# Fitting an antibody Fv to a YlxR domain-containing protein

A surface that mixes charged side chains, nonpolar patches and exposed backbone poses a chemical problem: a binder must cover the nonpolar parts while replacing the water it strips from the polar ones. The site considered here, on a YlxR domain-containing protein from Desulfitobacteriaceae, spread such groups over two helical stretches and a C-terminal tail.

Target sequence: MKTKKIPMRMCLGCQEMKPKKELLRIVKVQDDVLEFDETSKKNGRGAYLCKDQACLEKAVKQRKFQKILGLDPSEEVLGKLGKQCDLP

Starting Fv: VH: QVQLVQSGAEVKKPGASVKVSCKASGYTFTDYSIHWVRQAPGQGLEWMGYISPLIGVSKYAQNFQDRVTMTRDTSISTAYMELSRLRSDDTAVYYCARLFDKKKKVYAMDYWGQGTTVTVSS VL: DIVMSQSPSSLSASVGDRVTITCKSSQSLYNSGKGKNDLAWYQQKPGKSPKLLIYWASTRVSGVPDRFSGSGSGTDFTLTISSLQPEDFATYYCQQWYSGLTFGQGTKLEIK

Folding the sequences together gives this model.
Amino acid sequence: MKTKKIPMRMCLGCQEMKPKKELLRIVKVQDDVLEFDETSKKNGRGAYLCKDQACLEKAVKQRKFQKILGLDPSEEVLGKLGKQCDLP
Amino acid sequence: QVQLVQSGAEVKKPGASVKVSCKASGYTFTDYSIHWVRQAPGQGLEWMGYISPLIGVSKYAQNFQDRVTMTRDTSISTAYMELSRLRSDDTAVYYCARLFDKKKKVYAMDYWGQGTTVTVSS
Amino acid sequence: DIVMSQSPSSLSASVGDRVTITCKSSQSLYNSGKGKNDLAWYQQKPGKSPKLLIYWASTRVSGVPDRFSGSGSGTDFTLTISSLQPEDFATYYCQQWYSGLTFGQGTKLEIK
């Protein structure tokens, strides 16, 4: 019986590989909109973050969304992501 | 050089709201979270919540979740805490404080405002 | 919420005494990812804002006198003042940030 692989993704903030289920997903929908993908089922190019506000802020400060997905998230999207993050 | 300067004392009646300001200087305002802590007369410190000035996200202690709003205006480096539906046991000194070292993930507070006394009486 | 319990609630001591204040948490504060305990100590003098003394249970903030030391791990922590000075009259608080933020109820240190 083969060992089951756990899907891993890189956190956009800390740049460490983490189990996909532990991460928040942000997806580029069409060419000009980023969305928080609550179910991880939306079509489009995605990026991932730890559920850790430090990682979200690092990604914003270093403009990682722009670098990886081509645009910065809206204030609304940042709010939705932040609500999912753990307290310090 | 880091300073947090808070708005002045407030006297309120039960049922009213109060909004306390906290103006930051001496550092890049968006680099550090601002925490709010209160202290009733003769009592200990009670954490209320925080706001990230960079992204505008706030989180609140469970006891305050339905009555507190924390906001900021980055153009004037100022954070705000508004507490609604005041009752007499909300009488306290309200402090804003800056996180010590976010990079090392040390969530202690090393710079505090001078405190704002809010008195709630009939 | 993690409950932080301090003891004693108050104590009186003389200049030059060694004093010890204890803080117990309702669950371990040891963060294995960092190899540190998520605990800080504060001093608060009457009418003043709190002053951070120690973080990570035992690391002194720059400028804090070396007579202040912190120790402990897991759920049991201690603040020690090795030779009490008149300016150490204050209330002392522990604080955790392992899960949310909570403070101990305080220990009032009075000078005889």

All structures and binding outcomes below were predicted by computation, and none was measured. Binder residues carry the label VH or VL, and unlabelled residues belong to the target. Numbering runs sequentially along each chain rather than by an antibody convention.

At the start, CDR-H2 lay against both helical stretches, CDR-H1 and CDR-H3 paired with charged residues, and CDR-H3 and CDR-L3 met the terminal Pro88. Each mutant was made from the running best and compared with it, and its edits were carried forward only where stated.

## VH K102L + VH K105H

In CDR-H3, VH Lys102 lay against Glu57 in a salt bridge, and VH Lys105 paired with Asp52. The variant with leucine and histidine in their places showed greatly improved predicted binding and became the running best.

VH Leu102 rested on Gln53, Ala54 and Glu57, while VH His105 both touched and hydrogen-bonded to Asp52. Exposed salt bridges often contribute little because water competes for the charges, so closer packing may have outweighed their loss. Neither edit could be credited alone.

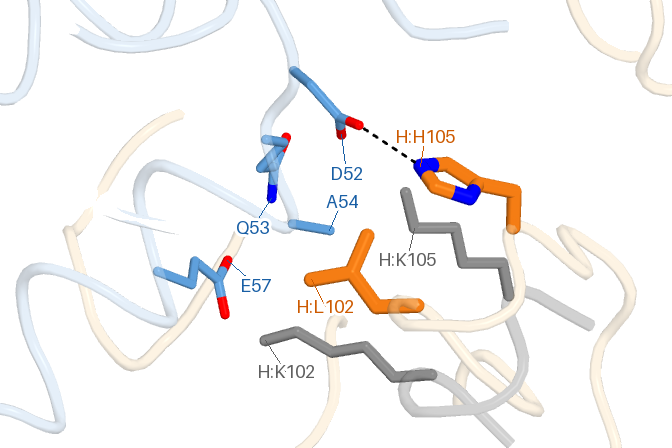
VH K102L + VH K105H beside Asp52, Gln53, Ala54 and Glu57, with old side chains gray, new ones orange and target residues blue. Only one of the repeated predictions is pictured each time, with dashes for its possible hydrogen bonds; the text follows the consensus of the predictions, so the two can differ.

## VH Y50V + VH V57T + VL W97L

In CDR-H2, VH Tyr50 hydrogen-bonded to Gln53 and leaned on it and Leu87, while VH Val57 covered Gly82. VL Trp97 of CDR-L3 grazed Pro88. The predicted outcome of replacing them was a loss of binding.

VH Val50 kept only Leu87, VH Thr57 shifted to Gly79, and VL Leu97 made no lasting contact. Elsewhere VH Leu99 reached Pro88, but VH Ile55 left Val60 and VH Lys103 approached the like-charged Lys61. Thinner packing and repulsion may both have contributed.

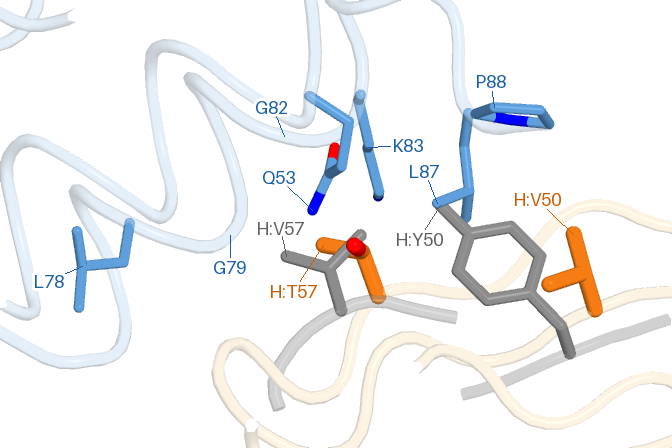
VH V57T + VH Y50V with Gln53, Gly79, Gly82 and Leu87.

## VH D31K + VH V57L + VL S99T

VH Asp31 of CDR-H1 formed a salt bridge with Lys61, VH Val57 sat on Gly82, and VL Ser99 brushed Pro88. Relative to the running best, these edits were predicted to be highly detrimental to binding.

VH Lys31 scarcely reached Lys61, whereas VH Leu57 stayed on Gly82. Pro88 gained a backbone hydrogen bond from VL Thr99 and packing from VL Trp97 but lost VL Leu101. The charge reversal facing Lys61 was a plausible cause, though not an isolated one.

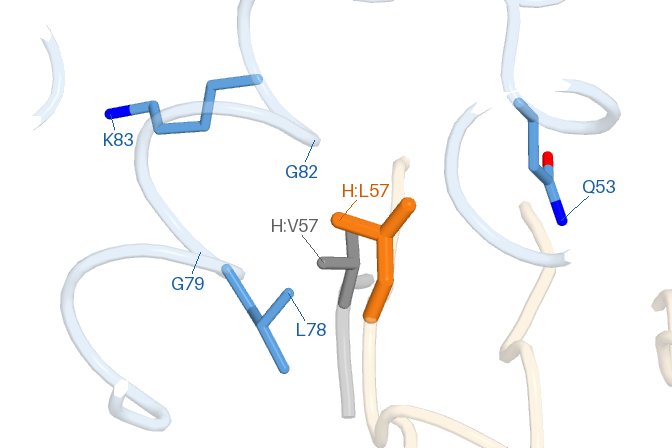
VH V57L with Leu78, Gly79, Gly82 and Lys83.

## VH Y50M + VH K59I + VL L101I

VH Tyr50 spanned Gln53 and Leu87, and VL Leu101 touched Pro88. VH Lys59 of CDR-H2 lay along Leu87 and hydrogen-bonded to the backbone of Gly82 and Cys85. The mutant was expected to lose affinity.

VH Ile59 and VL Ile101 preserved the nonpolar contacts, but VH Met50 only skimmed the target and VH Ile55 left Val60. An isoleucine side chain cannot donate hydrogen bonds, so unpartnered backbone carbonyls probably explained part of the loss.

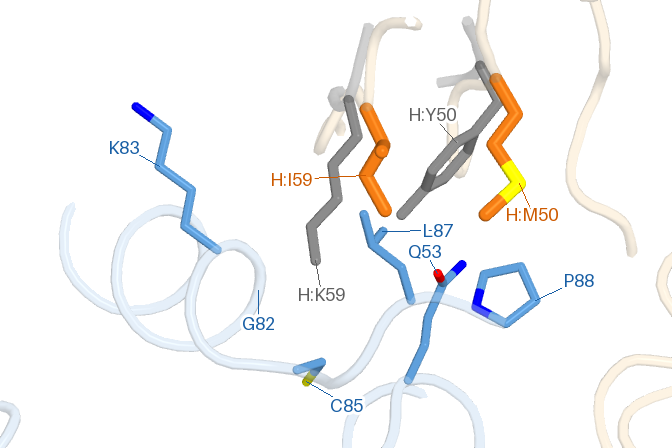
VH K59I + VH Y50M with Gln53, Gly82, Cys85 and Leu87.

## VH S52G + VH L102W + VL L101V

VH Ser52 of CDR-H2 hydrogen-bonded to Glu57, VH Leu102 covered Gln53, Ala54 and Glu57, and VL Leu101 met Pro88. This variant showed sharply reduced predicted binding.

It could not be placed reliably on the target, leaving no contacts to interpret. Removing a hydroxyl and crowding the helix with an indole were both possible causes.

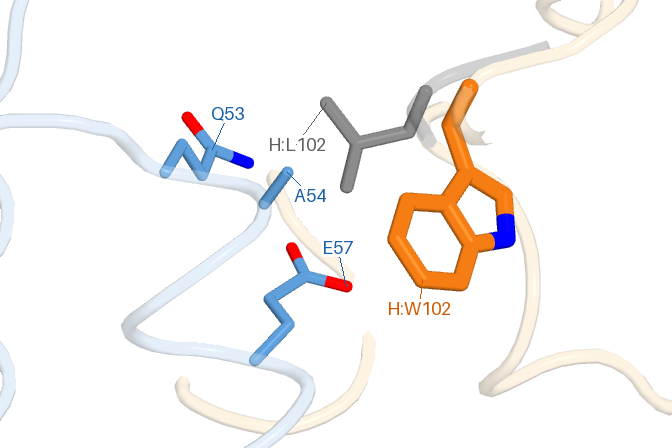
VH L102W, laid onto the earlier design's pose, with Gln53, Ala54 and Glu57.

## VH L54K + VH L102V + VL W97F

VH Leu54 of CDR-H2 rested on Glu57 and Val60, VH Leu102 lay on the same helix, and VL Trp97 grazed Pro88. The computed outcome of the edits was a large loss of binding.

No dependable bound arrangement emerged. Lysine may have put a charge too near the nonpolar Val60, and the shorter valine may have fallen short of the helix.

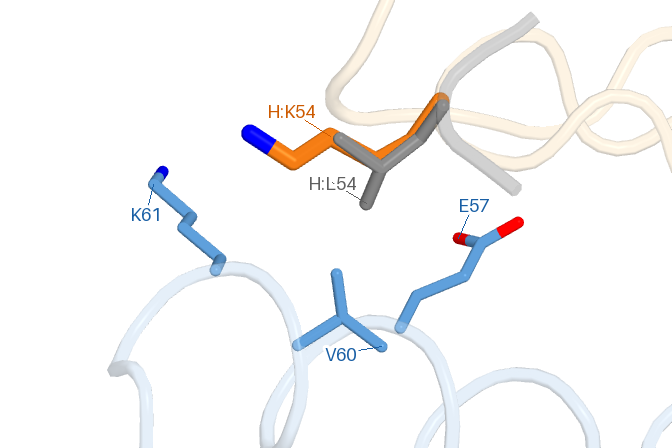
VH L54K with Glu57, Val60 and Lys61.

## VH S33T + VH I55Y + VL G100Y

VH Ile55 of CDR-H2 nestled among Leu56, Glu57, Val60 and Leu78. VH Ser33 lightly touched Gln53 and Glu57, as VL Gly100 did Pro88. Enlarging all three was predicted to be very harmful to binding.

The position of the Fv became uncertain. Steric crowding was a reasonable inference, since a space that suits isoleucine or glycine need not admit an aromatic ring.

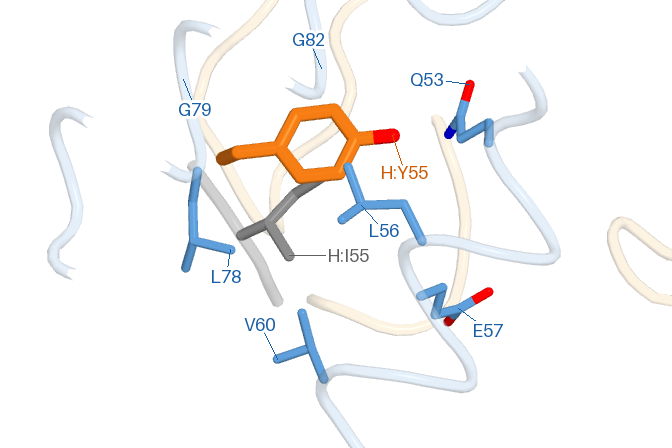
VH I55Y with Leu56, Glu57, Val60 and Leu78.

## VH Y50D + VH V106I + VL G33D

VH Tyr50 engaged Gln53 and Leu87, whereas VH Val106 of CDR-H3 and VL Gly33 of CDR-L1 had no stable target contact. The mutant was predicted to gain affinity, and it became the running best.

VH Asp50 merely brushed Pro88, and the other new residues stayed clear of the target. The contacts did not explain the gain.

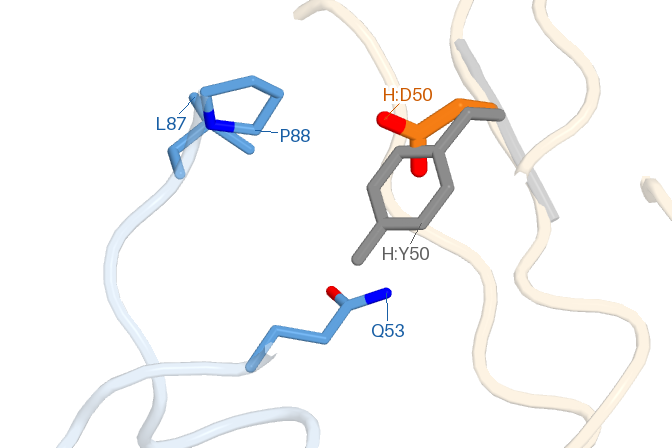
VH Y50D with Gln53, Leu87 and Pro88.

## VH F100L + VH L102P + VH Y107H

Within CDR-H3, VH Phe100 made no lasting contact, VH Leu102 covered Gln53, Ala54 and Glu57, and VH Tyr107 lay on Pro88. The variant showed much weaker modelled binding.

VH His107 retained Pro88, but neither VH Leu100 nor VH Pro102 engaged the target. VH His105 also lost Asp52, and VL Leu101 lost Pro88. Proline restricts the backbone and may have reshaped the loop, spreading the disturbance beyond its own position.

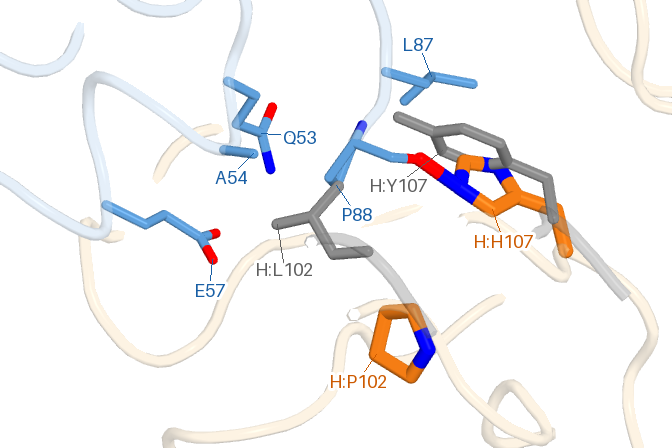
VH L102P + VH Y107H with Gln53, Ala54, Glu57 and Pro88.

## VH L54D + VH K59Q + VH Y107V

VH Leu54 touched Glu57 and Val60, and VH Tyr107 touched Pro88. VH Lys59, lying along Leu87, now bonded to the backbone of Gly82, Cys85 and Asp86. The predicted outcome of these edits was a severe loss of binding.

No trustworthy complex was obtained. Aspartate near Glu57 would be expected to repel it, and the other edits may have loosened the hold on the tail.

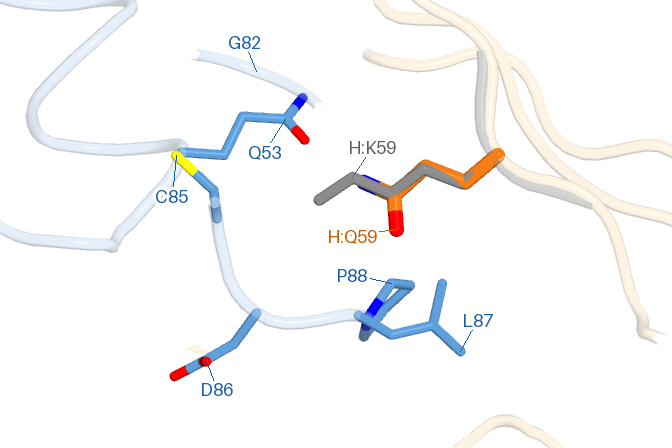
VH K59Q, laid onto the earlier design's pose, with Gly82, Cys85, Asp86 and Leu87.

## VH S52D + VH L54D + VH I55R

VH Ser52 donated a hydrogen bond to Glu57, while VH Leu54 and VH Ile55 together covered Leu56, Glu57, Val60 and Leu78. Charging all three positions was predicted to be strongly detrimental to binding.

The mutant had no well-defined placement. Probably the carboxylates opposed Glu57, and arginine was costly to bury among nonpolar residues.

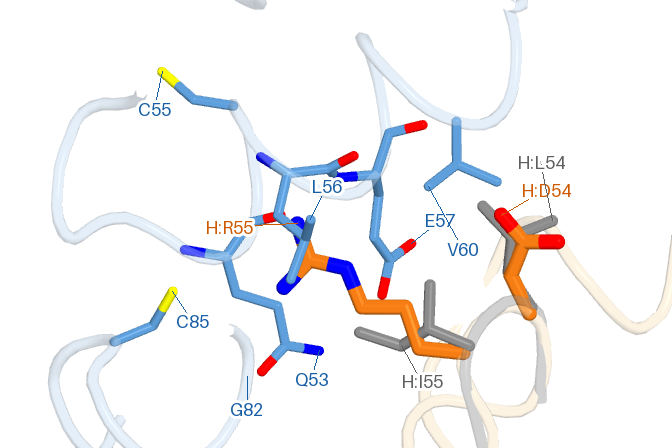
VH I55R + VH L54D, laid onto the earlier design's pose, with Leu56, Glu57 and Val60.

## VH S52N + VH V57T + VH K59Y

VH Ser52 bonded to Glu57, VH Val57 covered Gly82, and VH Lys59 held Leu87 and the nearby backbone. The variant was expected to lose much of its affinity.

VH Asn52 nevertheless hydrogen-bonded to Gln53 and Glu57, and VH Thr57 touched Gly82 and Lys83. VH Tyr59 bonded to the backbone of Gly82 and Cys85 while resting on Lys83 and Leu87. The Asp86 bond disappeared, as did the contact of VL Leu101 with Pro88, but these changes hardly explained so large a loss.

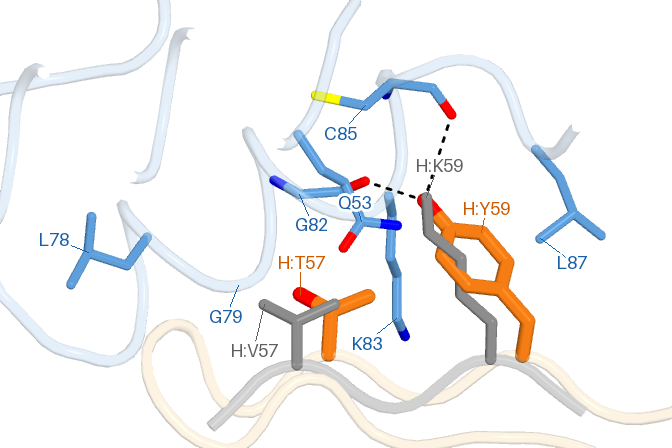
VH K59Y + VH V57T with Gly82, Lys83, Cys85 and Leu87.

## VH H105K + VH I106V + VL D33G

These edits restored starting residues. VH His105 touched and hydrogen-bonded to Asp52, while VH Ile106 and VL Asp33 had no steady partner on the target. The variant showed reduced predicted binding.

VH Lys105 regained its salt bridge, and VH Ile55 picked up Gln53. The result was consistent with histidine fitting Asp52 better than lysine, although the other reversions could have acted indirectly.

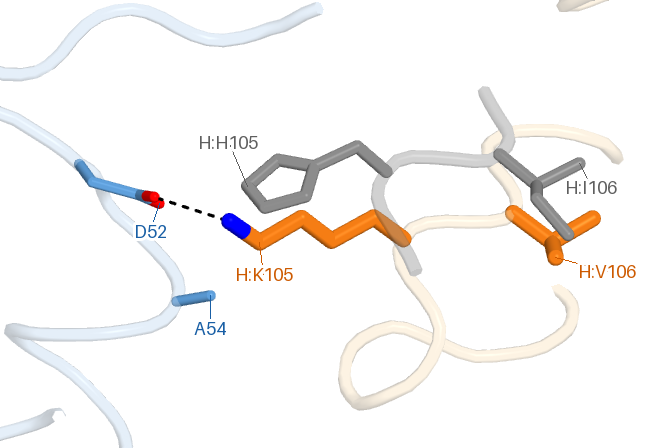
VH H105K + VH I106V with Asp52 and Ala54.

## VH D50W + VL G100L + VL L101N

All three old residues met Pro88: VH Asp50 faintly, VL Gly100 now through a hydrogen bond between backbones, and VL Leu101 by packing. The modelled outcome was a loss of binding.

VH Trp50 reached Gln53 and Leu87, but VL Leu100 only grazed Leu87, VL Asn101 disengaged, and VH Lys59 lost its bond to Gly82. Releasing Pro88 apparently cost more than the new ring supplied.

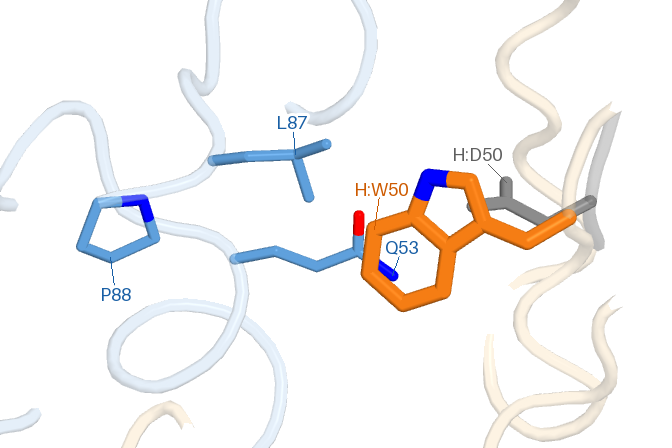
VH D50W with Gln53, Leu87 and Pro88.

## VH D50Y + VH P53T + VH S58A

In CDR-H2, VH Asp50 brushed Pro88, and neither VH Pro53 nor VH Ser58 made a stable contact. The edits were predicted to be beneficial for binding, and the mutant became the running best.

VH Tyr50 lay on Leu87 and Pro88, while VH Thr53 and VH Ala58 remained off the target. VH Ser33 gained a hydrogen bond to Gln53 and VH Val57 extended to Gly79 and Lys83, though VH Ile55 left Glu57. The restored ring, a resettled loop or both may have helped.

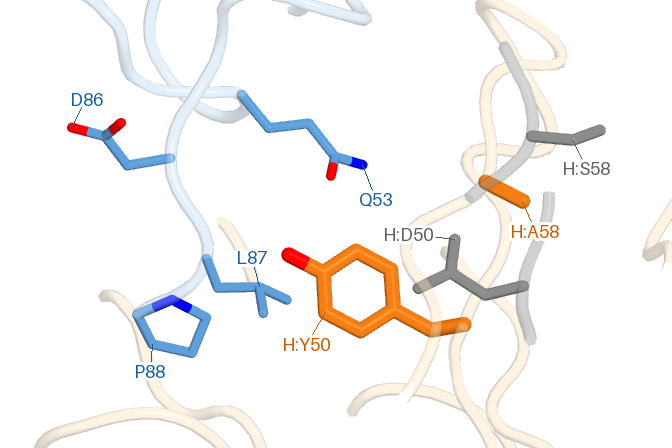
VH D50Y + VH S58A with Gln53, Asp86, Leu87 and Pro88.

## VH T30I + VH Y50D + VH I55V

VH Thr30 of CDR-H1 skimmed Glu57 and Lys61, VH Tyr50 covered Leu87 and Pro88, and VH Ile55 reached Leu56 and Leu78. The variant was predicted to lose affinity.

VH Ile30 remained peripheral, VH Asp50 had no steady contact, and VH Val55 scarcely reached Leu56. VH Lys59 also lost a bond to the Lys83 backbone. Reduced nonpolar packing was a likely cause, but VH Y50D had earlier accompanied a predicted gain and could not simply be blamed.

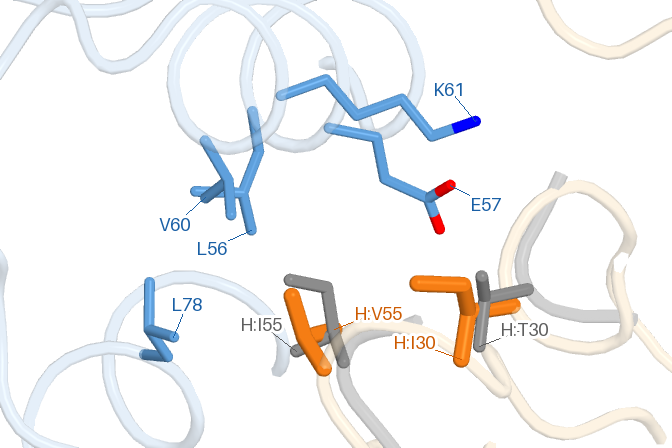
VH I55V + VH T30I with Leu56, Glu57, Lys61 and Leu78.

## VH S52D + VH L54K

VH Ser52 hydrogen-bonded to Glu57, and VH Leu54 lay across Glu57, Val60 and Lys61. The variant showed greatly reduced predicted binding.

No reliable complex was found. Aspartate may have repelled Glu57, and lysine, although complementary to that glutamate, would also have faced Val60 and the positive Lys61.

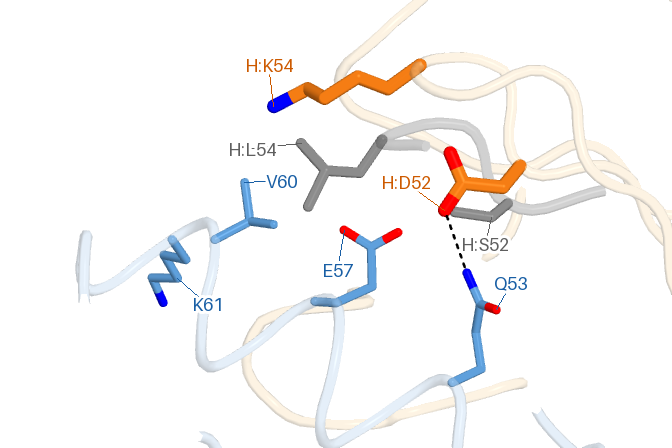
VH L54K + VH S52D with Gln53, Glu57, Val60 and Lys61.

## The resulting design and the preferences of the site

The overall best was the mutant produced by VH D50Y + VH P53T + VH S58A. It differed from the start by VH P53T + VH S58A + VH K102L + VH K105H + VH V106I + VL G33D and was predicted to bind far better, with a confidently modelled interface.

Final Fv: VH: QVQLVQSGAEVKKPGASVKVSCKASGYTFTDYSIHWVRQAPGQGLEWMGYISTLIGVAKYAQNFQDRVTMTRDTSISTAYMELSRLRSDDTAVYYCARLFDLKKHIYAMDYWGQGTTVTVSS VL: DIVMSQSPSSLSASVGDRVTITCKSSQSLYNSDKGKNDLAWYQQKPGKSPKLLIYWASTRVSGVPDRFSGSGSGTDFTLTISSLQPEDFATYYCQQWYSGLTFGQGTKLEIK

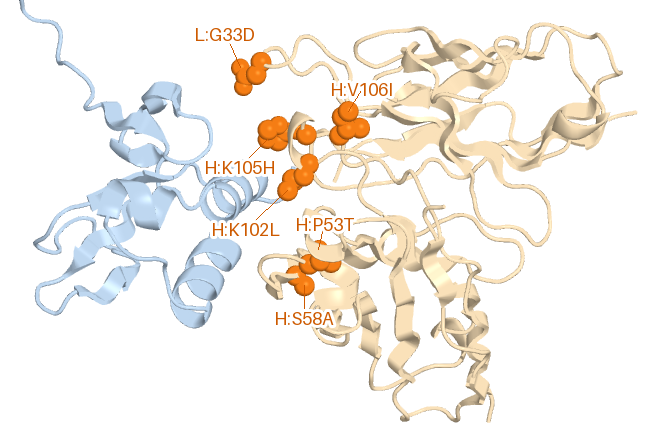
The whole final complex, with the target pale blue, the binder pale orange and side chains that differ from the start as orange spheres.

Because edits always came in groups, preferences at single positions remained inferences. From Asp52 to Lys61, the predictions favored aliphatic packing edged by polar partners. VH Leu54 and VH Leu102 covered the helix, and VH Ile55 bridged Leu56 and Leu78. Around them, the small hydroxyl residues VH Ser33 and VH Ser52 met Gln53 and Glu57, VH His105 met Asp52, and the acidic VH Asp31 met Lys61.

From Gly79 to the terminus, the predictions favored a compact VH Val57 over the helical glycines and a long hydrogen-bond donor, VH Lys59, for the backbone. Pro88 was enclosed by the aromatic or aliphatic VH Tyr50, VH Tyr107, VL Trp97 and VL Leu101, with VL Gly100 supplying a backbone bond, although the evidence at VH position 50 was mixed.

The predictions disfavored combinations that put charges at VH positions 52, 54 or 55, reversed the charge of VH Asp31, resized VH Ile55, replaced VH Val57, VH Lys59 or VH Leu102, or loosened the enclosure of Pro88.